The target, a GIY-YIG nuclease family protein from a Gammaproteobacteria bacterium: MDAGTVANTVNWGVHAFYVLSMEADWNDEPGVYIFAGIQADALWHAYYVGSTESFKARLQDHEHWLPACRLGASHVHALVVPLQAEREQIEQELIATYRPYLNTQPGWSAPVSTE

The starting binder, a nanobody numbered sequentially along its chain: QVQLVEYGGGSVQAGGYLRLSCVASGSVSSILLMGWYRQAPGKERELVASILRNGNTYYADSVKGRFTISRDNAKNTVYLQMNSLKPEDTAVYYCAAILNLDYPRTYWGQGTQVTVSS

Co-folded model of the target and the binder:
Amino acid sequence: MDAGTVANTVNWGVHAFYVLSMEADWNDEPGVYIFAGIQADALWHAYYVGSTESFKARLQDHEHWLPACRLGASHVHALVVPLQAEREQIEQELIATYRPYLNTQPGWSAPVSTE
Amino acid sequence: QVQLVEYGGGSVQAGGYLRLSCVASGSVSSILLMGWYRQAPGKERELVASILRNGNTYYADSVKGRFTISRDNAKNTVYLQMNSLKPEDTAVYYCAAILNLDYPRTYWGQGTQVTVSS
Repeated sequence: MDAGTVANTVNWGVHAFYVLSMEADWNDEPGVYIFAGIQADALWHAYYVGSTESFKARLQDHEHWLPACRLGASHVHALVVPLQAEREQIEQELIATYRPYLNTQPGWSAPVSTE
Repeated sequence: QVQLVEYGGGSVQAGGYLRLSCVASGSVSSILLMGWYRQAPGKERELVASILRNGNTYYADSVKGRFTISRDNAKNTVYLQMNSLKPEDTAVYYCAAILNLDYPRTYWGQGTQVTVSS
């Protein structure tokens, strides 16, 4: 019975990301990161996706972390991606696929109901 | 570590009702989500209903309007009221808790049998 068991990785698209605490001892590696949390459906949801040349530098005091936590984030999912073009492509693919709230325009929640 | 104990399973006729409860003990302050899964023979375990610490709930489509999850935080207990039971609801029901740790972990109860006769 593996339902609900948290592995070291979580798949976003075709990519396996490591699950880490924001307080992890982040190293000076480049990659893609996701601010994620588990919602009532018991699934991981993404609240912000970014890329960086250094996890250590970027994740020390990230301006989107507290807003993500207010929405439900609890963890950082990370994938090391040394090539800049590749990590930017992965970042954009994940934003397009999962539409994390903090990456989307206000029009994402367009006021259709304000008629 | 969290220990989960289910109560309330049994056999009923279709259209009947049962109420399950699950009592959590141990490191309960870390619990993010409590809920119920079920597994029928030859099928995968599926999430039936759950409740987050903040009160948000989830229900599988197959049980919406018939099942209600609720929580008594003072007793670290979650309840599943099952109304209008159908033979398709026959399964072993497992209480689950997800703890908000560095790696979130799911803890399971031993399961309780629910049998609905047509």

The site on the target combines strand residues V19, I38, Q39, A42, W44, S74 and H75 with loop residues N8, S21, A40 and D41. The binder's CDR1 and CDR2 meet the stretch from I38 to A42, while CDR3 also reaches N8, V19, W44 and H75.

All structures and binding effects here are computed, and none is measured. Each candidate edits the baseline, the best binder so far, and is compared with it.

## Candidate 1: N100->Q

N100, in CDR3, only grazes target S74 and H75. Glutamine is predicted to be tolerated, with no real change, and the baseline stands. Q100 grazes the same pair, so a longer amide seems to add nothing.

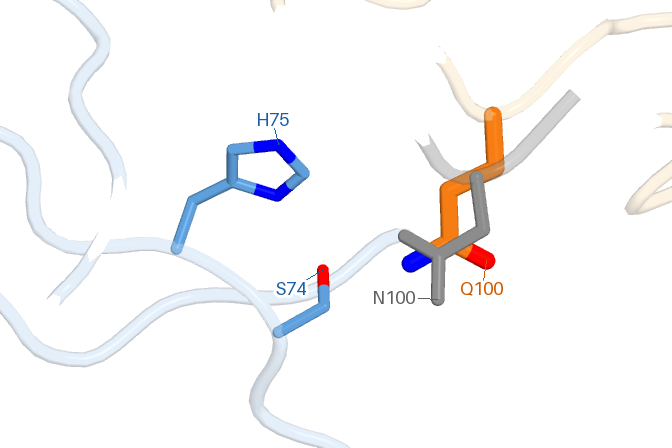
N100->Q beside target S74 and H75, with the old side chain gray, the new one orange and target residues blue. Throughout, dashed lines are the polar contacts of just the one model drawn; a bond that most other predictions lack is treated as absent in the text.

## Candidate 2: D102->R

D102, in CDR3, hydrogen bonds through its backbone to target H75. With arginine, predicted affinity is far lower, and no reliable pose emerges. Reversing the charge and adding length may make this segment hard to seat.

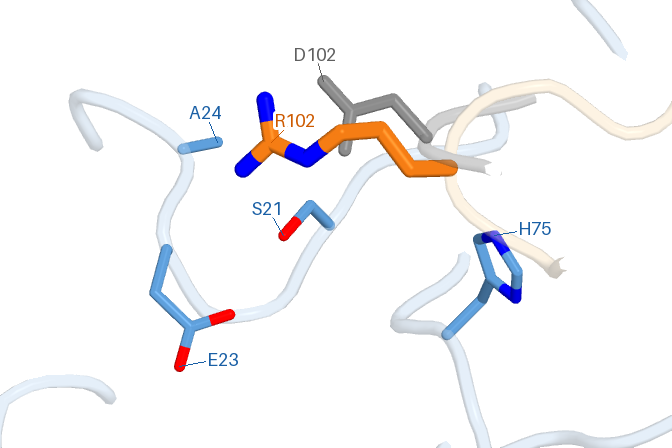
D102->R laid onto the baseline pose, near target S21, E23, A24 and H75.

## Candidate 3: Y58->V

Y58, in CDR2, rests against target A40 and D41. The valine variant ranks far worse and cannot be placed with confidence. A short, branched side chain probably cannot cover this loop as the ring does.

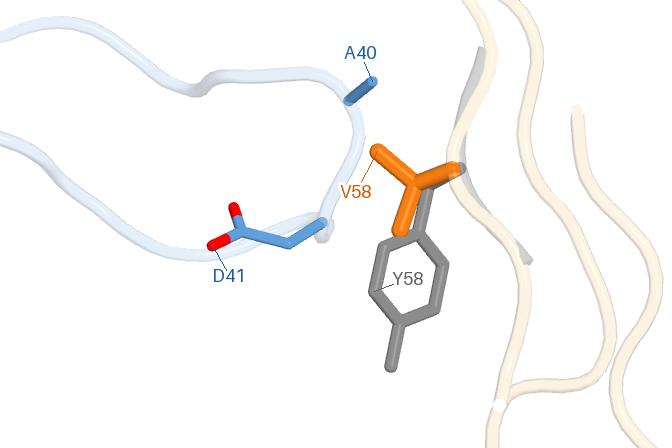
Y58->V laid onto the baseline pose, with target A40 and D41.

## Candidate 4: L52->F

L52, in CDR2, lies against target Q39 and A40. Phenylalanine is predicted to be severely damaging, and the binding arrangement becomes uncertain. Both side chains are hydrophobic, so the ring's size or shape is the likely problem.

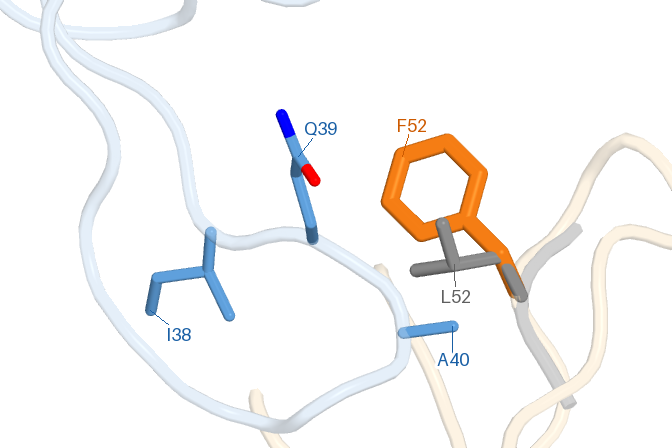
L52->F with target I38, Q39 and A40.

## Candidate 5: N100->L

The baseline still has N100 at the fringe of target S74 and H75. Leucine outperforms it in silico and enters the baseline. L100 packs against target S74, suggesting that a medium-sized nonpolar side chain suits this edge better than an amide.

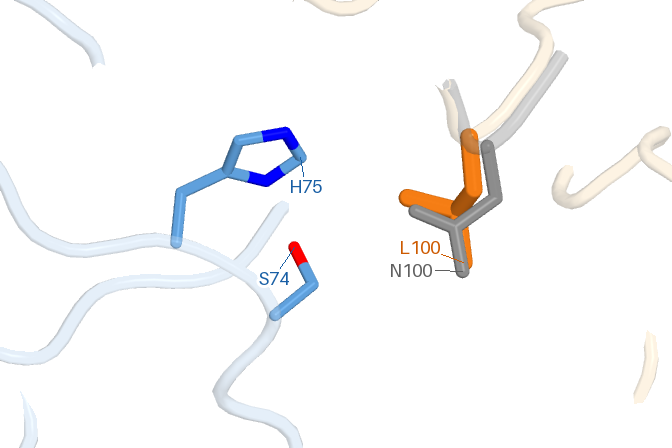
N100->L with target S74 and H75.

## Candidate 6: L101->D/P104->Q

In CDR3, the backbone of L101 hydrogen bonds to target H75, and P104 nestles against target I38, W44 and H75. The candidate is predicted to bind more weakly.

The pose shifts: D101 has no lasting contact, while Q104 touches and hydrogen bonds to target N8. Binder Y103 gains target W44 and H75, but binder I98, L100 and D102 lose their links to target I38, S74 and H75, respectively. Either polar replacement could be responsible.

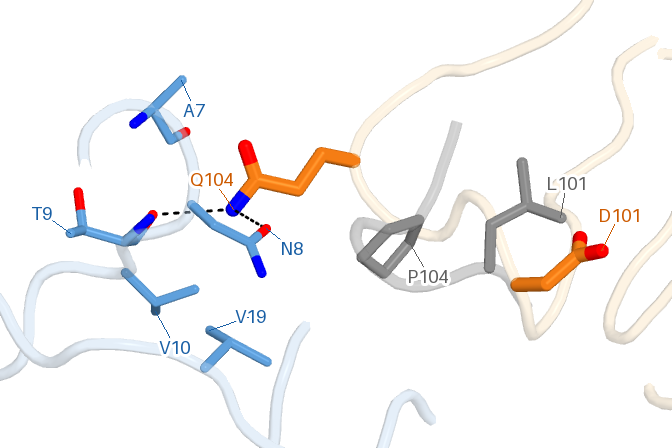
L101->D/P104->Q, with the old binder laid onto the new pose, near target A7, N8, T9, V10 and V19.

## Candidate 7: Y103->S

Y103, in CDR3, leans on target N8 and V19. Serine ranks about the same, leaving the baseline unchanged. S103 hydrogen bonds to target N8, so the ring appears dispensable, perhaps because this bond offsets the lost packing.

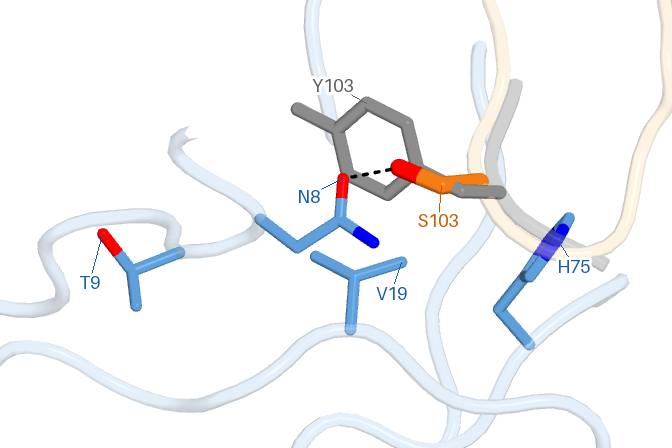
Y103->S with target N8, T9, V19 and H75.

## Candidate 8: P104->K

P104 sits against target I38, W44 and H75. Lysine underperforms heavily in silico and yields no dependable pose. A flexible, charged chain probably suits this largely nonpolar patch poorly, and proline may also hold the loop in shape.

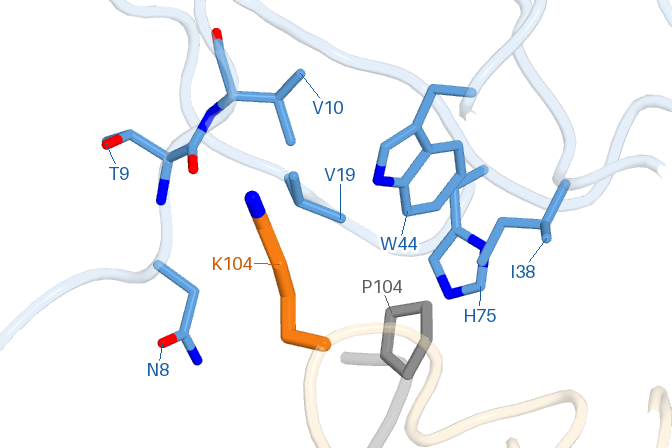
P104->K laid onto the baseline pose, among target N8, T9, V10, V19, I38, W44 and H75.

## Candidate 9: T57->A/D102->N

T57, in CDR2, brushes target A40, and D102 makes its backbone bond to target H75. Predicted affinity is lower for the pair. Both contacts survive and so do not explain the drop. Losing the negative charge may matter, but the two edits cannot be separated.

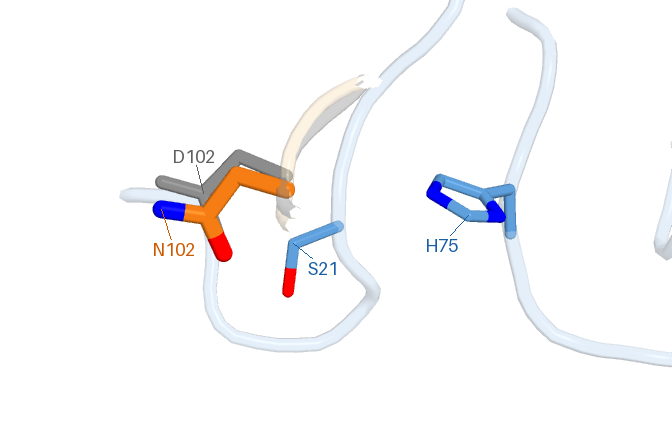
The D102->N edit with target S21 and H75.

## Candidate 10: L52->F

This edit returns on the baseline carrying L100, again replacing the leucine against target Q39 and A40. It ranks far worse here too, without a trustworthy pose. The repetition supports a poor local fit for the ring.

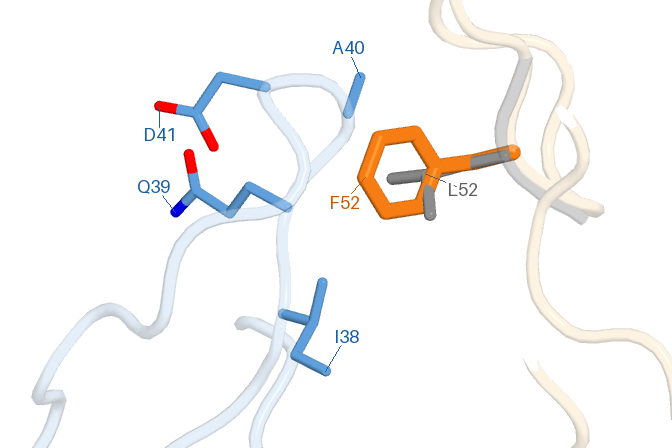
L52->F laid onto the baseline pose, with target I38, Q39, A40 and D41.

## Candidate 11: L100->W

L100 packs against target S74. Tryptophan is predicted to bind much more weakly. W100 still reaches that serine, but binder L32 loses target I38, and binder L101 loses its backbone bond to target H75. The bulky ring plausibly pushes its neighbors out of position.

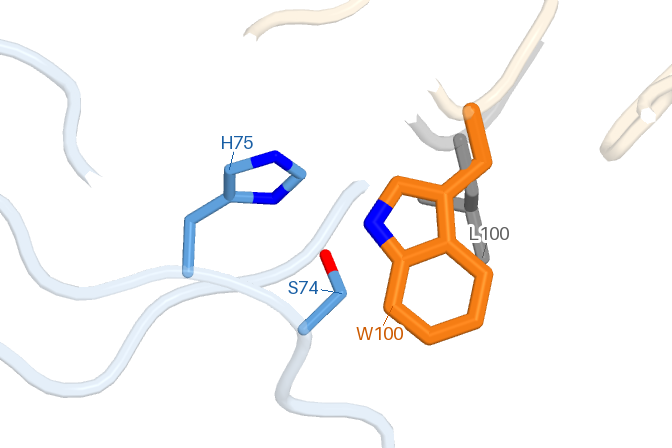
L100->W with target S74 and H75.

## Candidate 12: S30->L

S30, in CDR1, has no persistent contact with the target. Leucine is predicted to be advantageous and is carried forward. L30 makes no steady contact either, and binder L100 stops packing against target S74. The contacts do not explain the gain, which might arise indirectly through loop shape.

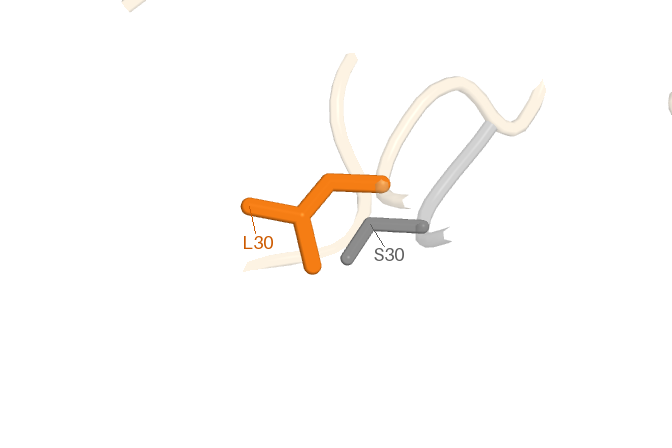
S30->L, with no target residue close enough to be drawn.

## Candidate 13: S50->F

S50, in CDR2, hydrogen bonds to the backbone of target A40. Predicted affinity is far lower with phenylalanine, and no convincing pose is found. The edit removes the hydroxyl and probably crowds the target loop.

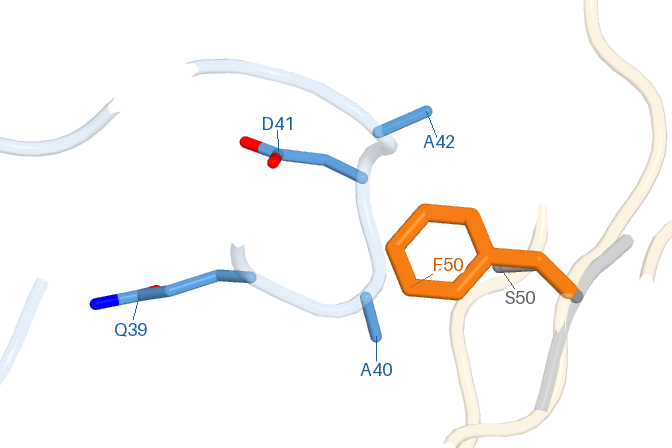
S50->F laid onto the baseline pose, with target Q39, A40, D41 and A42.

## Candidate 14: L52->N

L52 covers target Q39 and A40. Asparagine underperforms by a wide margin in silico. N52 only skims target A40, and binder L32 loses target I38. Taken with phenylalanine, this suggests that the position needs both leucine's shape and its hydrophobicity.

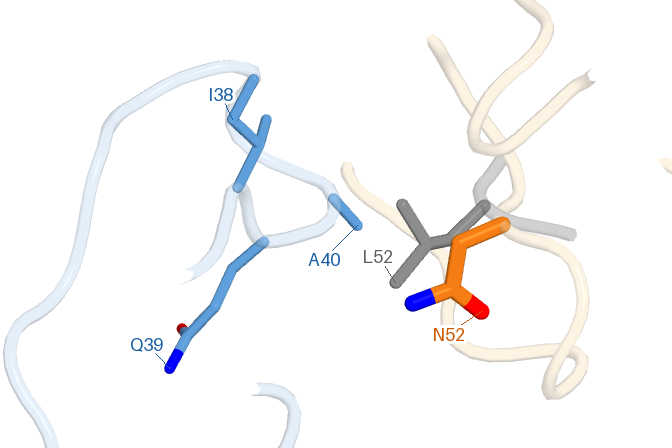
L52->N with target I38, Q39 and A40.

## Candidate 15: Y58->L/Y103->F

Y58 rests on target A40 and D41. In the current baseline, Y103 contacts target V6, A7, N8 and V19, and hydrogen bonds to the backbone of A7. The double edit ranks far worse, with its pose unresolved. The earlier valine and serine results make position 58 the likelier cause, though neither edit is isolated.

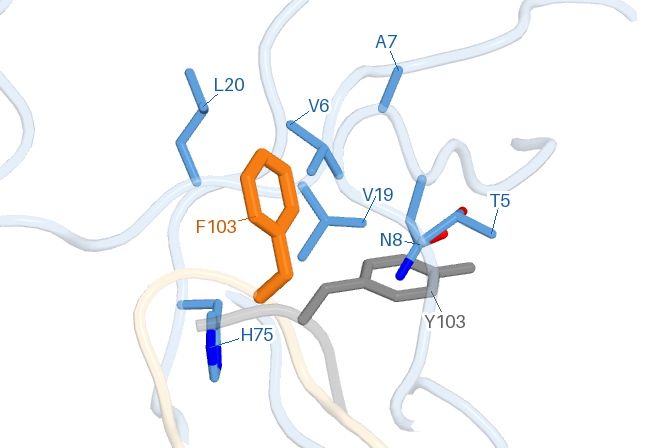
The Y103->F edit with target T5, V6, A7, N8, V19, L20 and H75.

## Candidate 16: D102->Q

D102 holds target H75 through its backbone. The glutamine variant is predicted to bind more weakly. That bond remains, and binder L100 even regains target S74, so lost contacts are no explanation. All three replacements tried here remove a negative charge, which may be what counts.

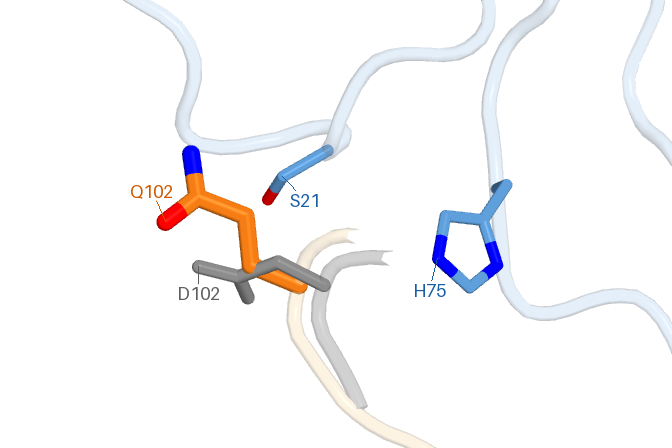
D102->Q with target S21 and H75.

## Candidate 17: Y58->G

Y58 spans target A40 and D41. Glycine is predicted to be highly damaging. G58 hardly reaches target A40, and binder L33 loses that alanine too. The tyrosine therefore seems to support neighboring packing as well as its own.

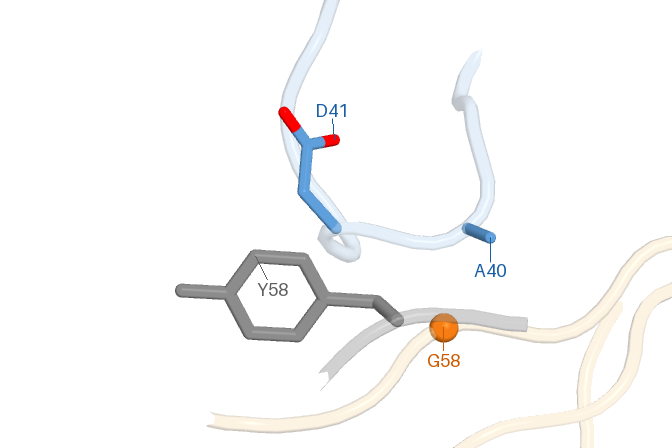
Y58->G with target A40 and D41.

## Candidate 18: Y103->V/R105->E

Y103 lies along target V6, A7, N8 and V19, bonding to the A7 backbone, while R105, also in CDR3, grazes target V6. The pair ranks better, and both edits join the baseline. V103 contacts only target N8, and E105 has no stable partner. Fewer contacts do not explain a gain; the smaller side chain, the charge reversal or both may contribute.

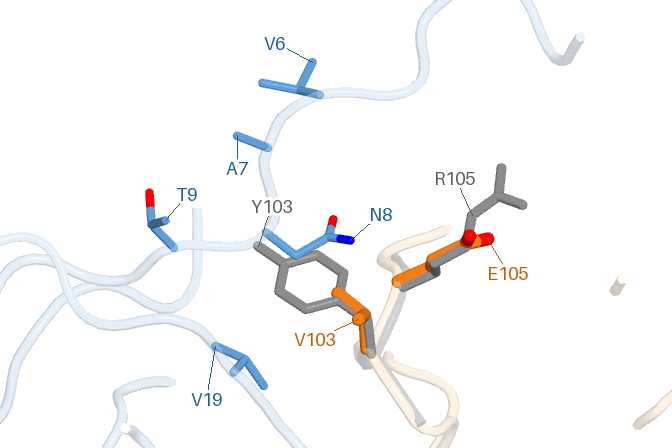
Y103->V/R105->E with target V6, A7, N8, T9 and V19.

## Candidate 19: N56->M/Y58->N

In CDR2, N56 brushes target A40, and Y58 packs against target A40 and D41. This combination underperforms in silico, so the baseline stays. M56 remains peripheral, and N58 keeps both partners. A small, flat amide may imitate the ring imperfectly, but the methionine could share the blame.

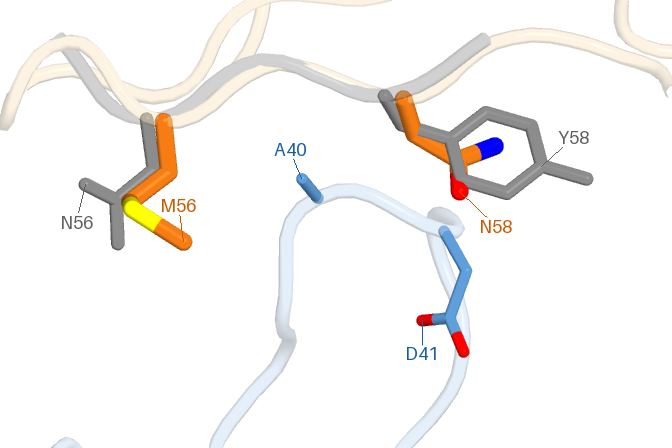
N56->M/Y58->N with target A40 and D41.

## The resulting design

Candidate 18 is the best overall. It carries S30->L/N100->L/Y103->V/R105->E, ranks far better than the starting binder and has a confidently predicted interface.

Its sequence: QVQLVEYGGGSVQAGGYLRLSCVASGSVSLILLMGWYRQAPGKERELVASILRNGNTYYADSVKGRFTISRDNAKNTVYLQMNSLKPEDTAVYYCAAILLLDVPETYWGQGTQVTVSS

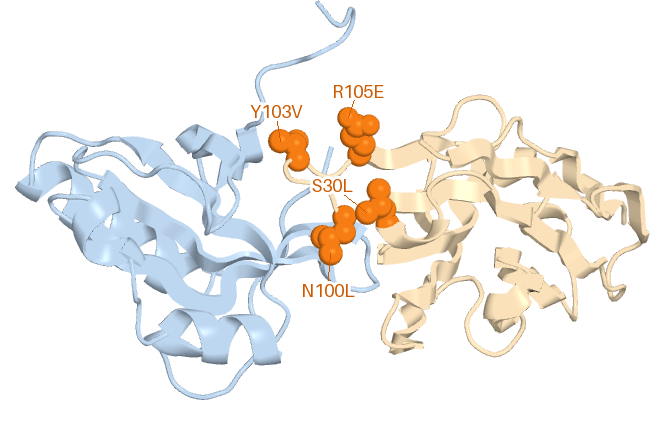
The whole final complex, target pale blue and binder pale orange, with side chains that differ from the start as orange spheres.

## What this target wants

The predictions favor a close fit around target I38 to A42. The binder supplies nonpolar packing from L32, L33, L47 and I98, although these are untested by edits. It does best with a small hydrogen-bonding serine at 50, leucine at 52 and tyrosine at 58.

Around target H75, the predictions favor keeping the backbone bonds from binder L101 and D102, with aspartate preferred at 102 and proline at 104 against target I38, W44 and H75. Binder position 100 prefers leucine to an amide or tryptophan. Position 103 accepts a small side chain, with valine favored in combination with E105. Leucine at 30 is also favored, without a direct contact.

The predictions argue against large rings at binder positions 50, 52 and 100, asparagine at 52, positive charges at 102 and 104, and trimming the tyrosine at 58.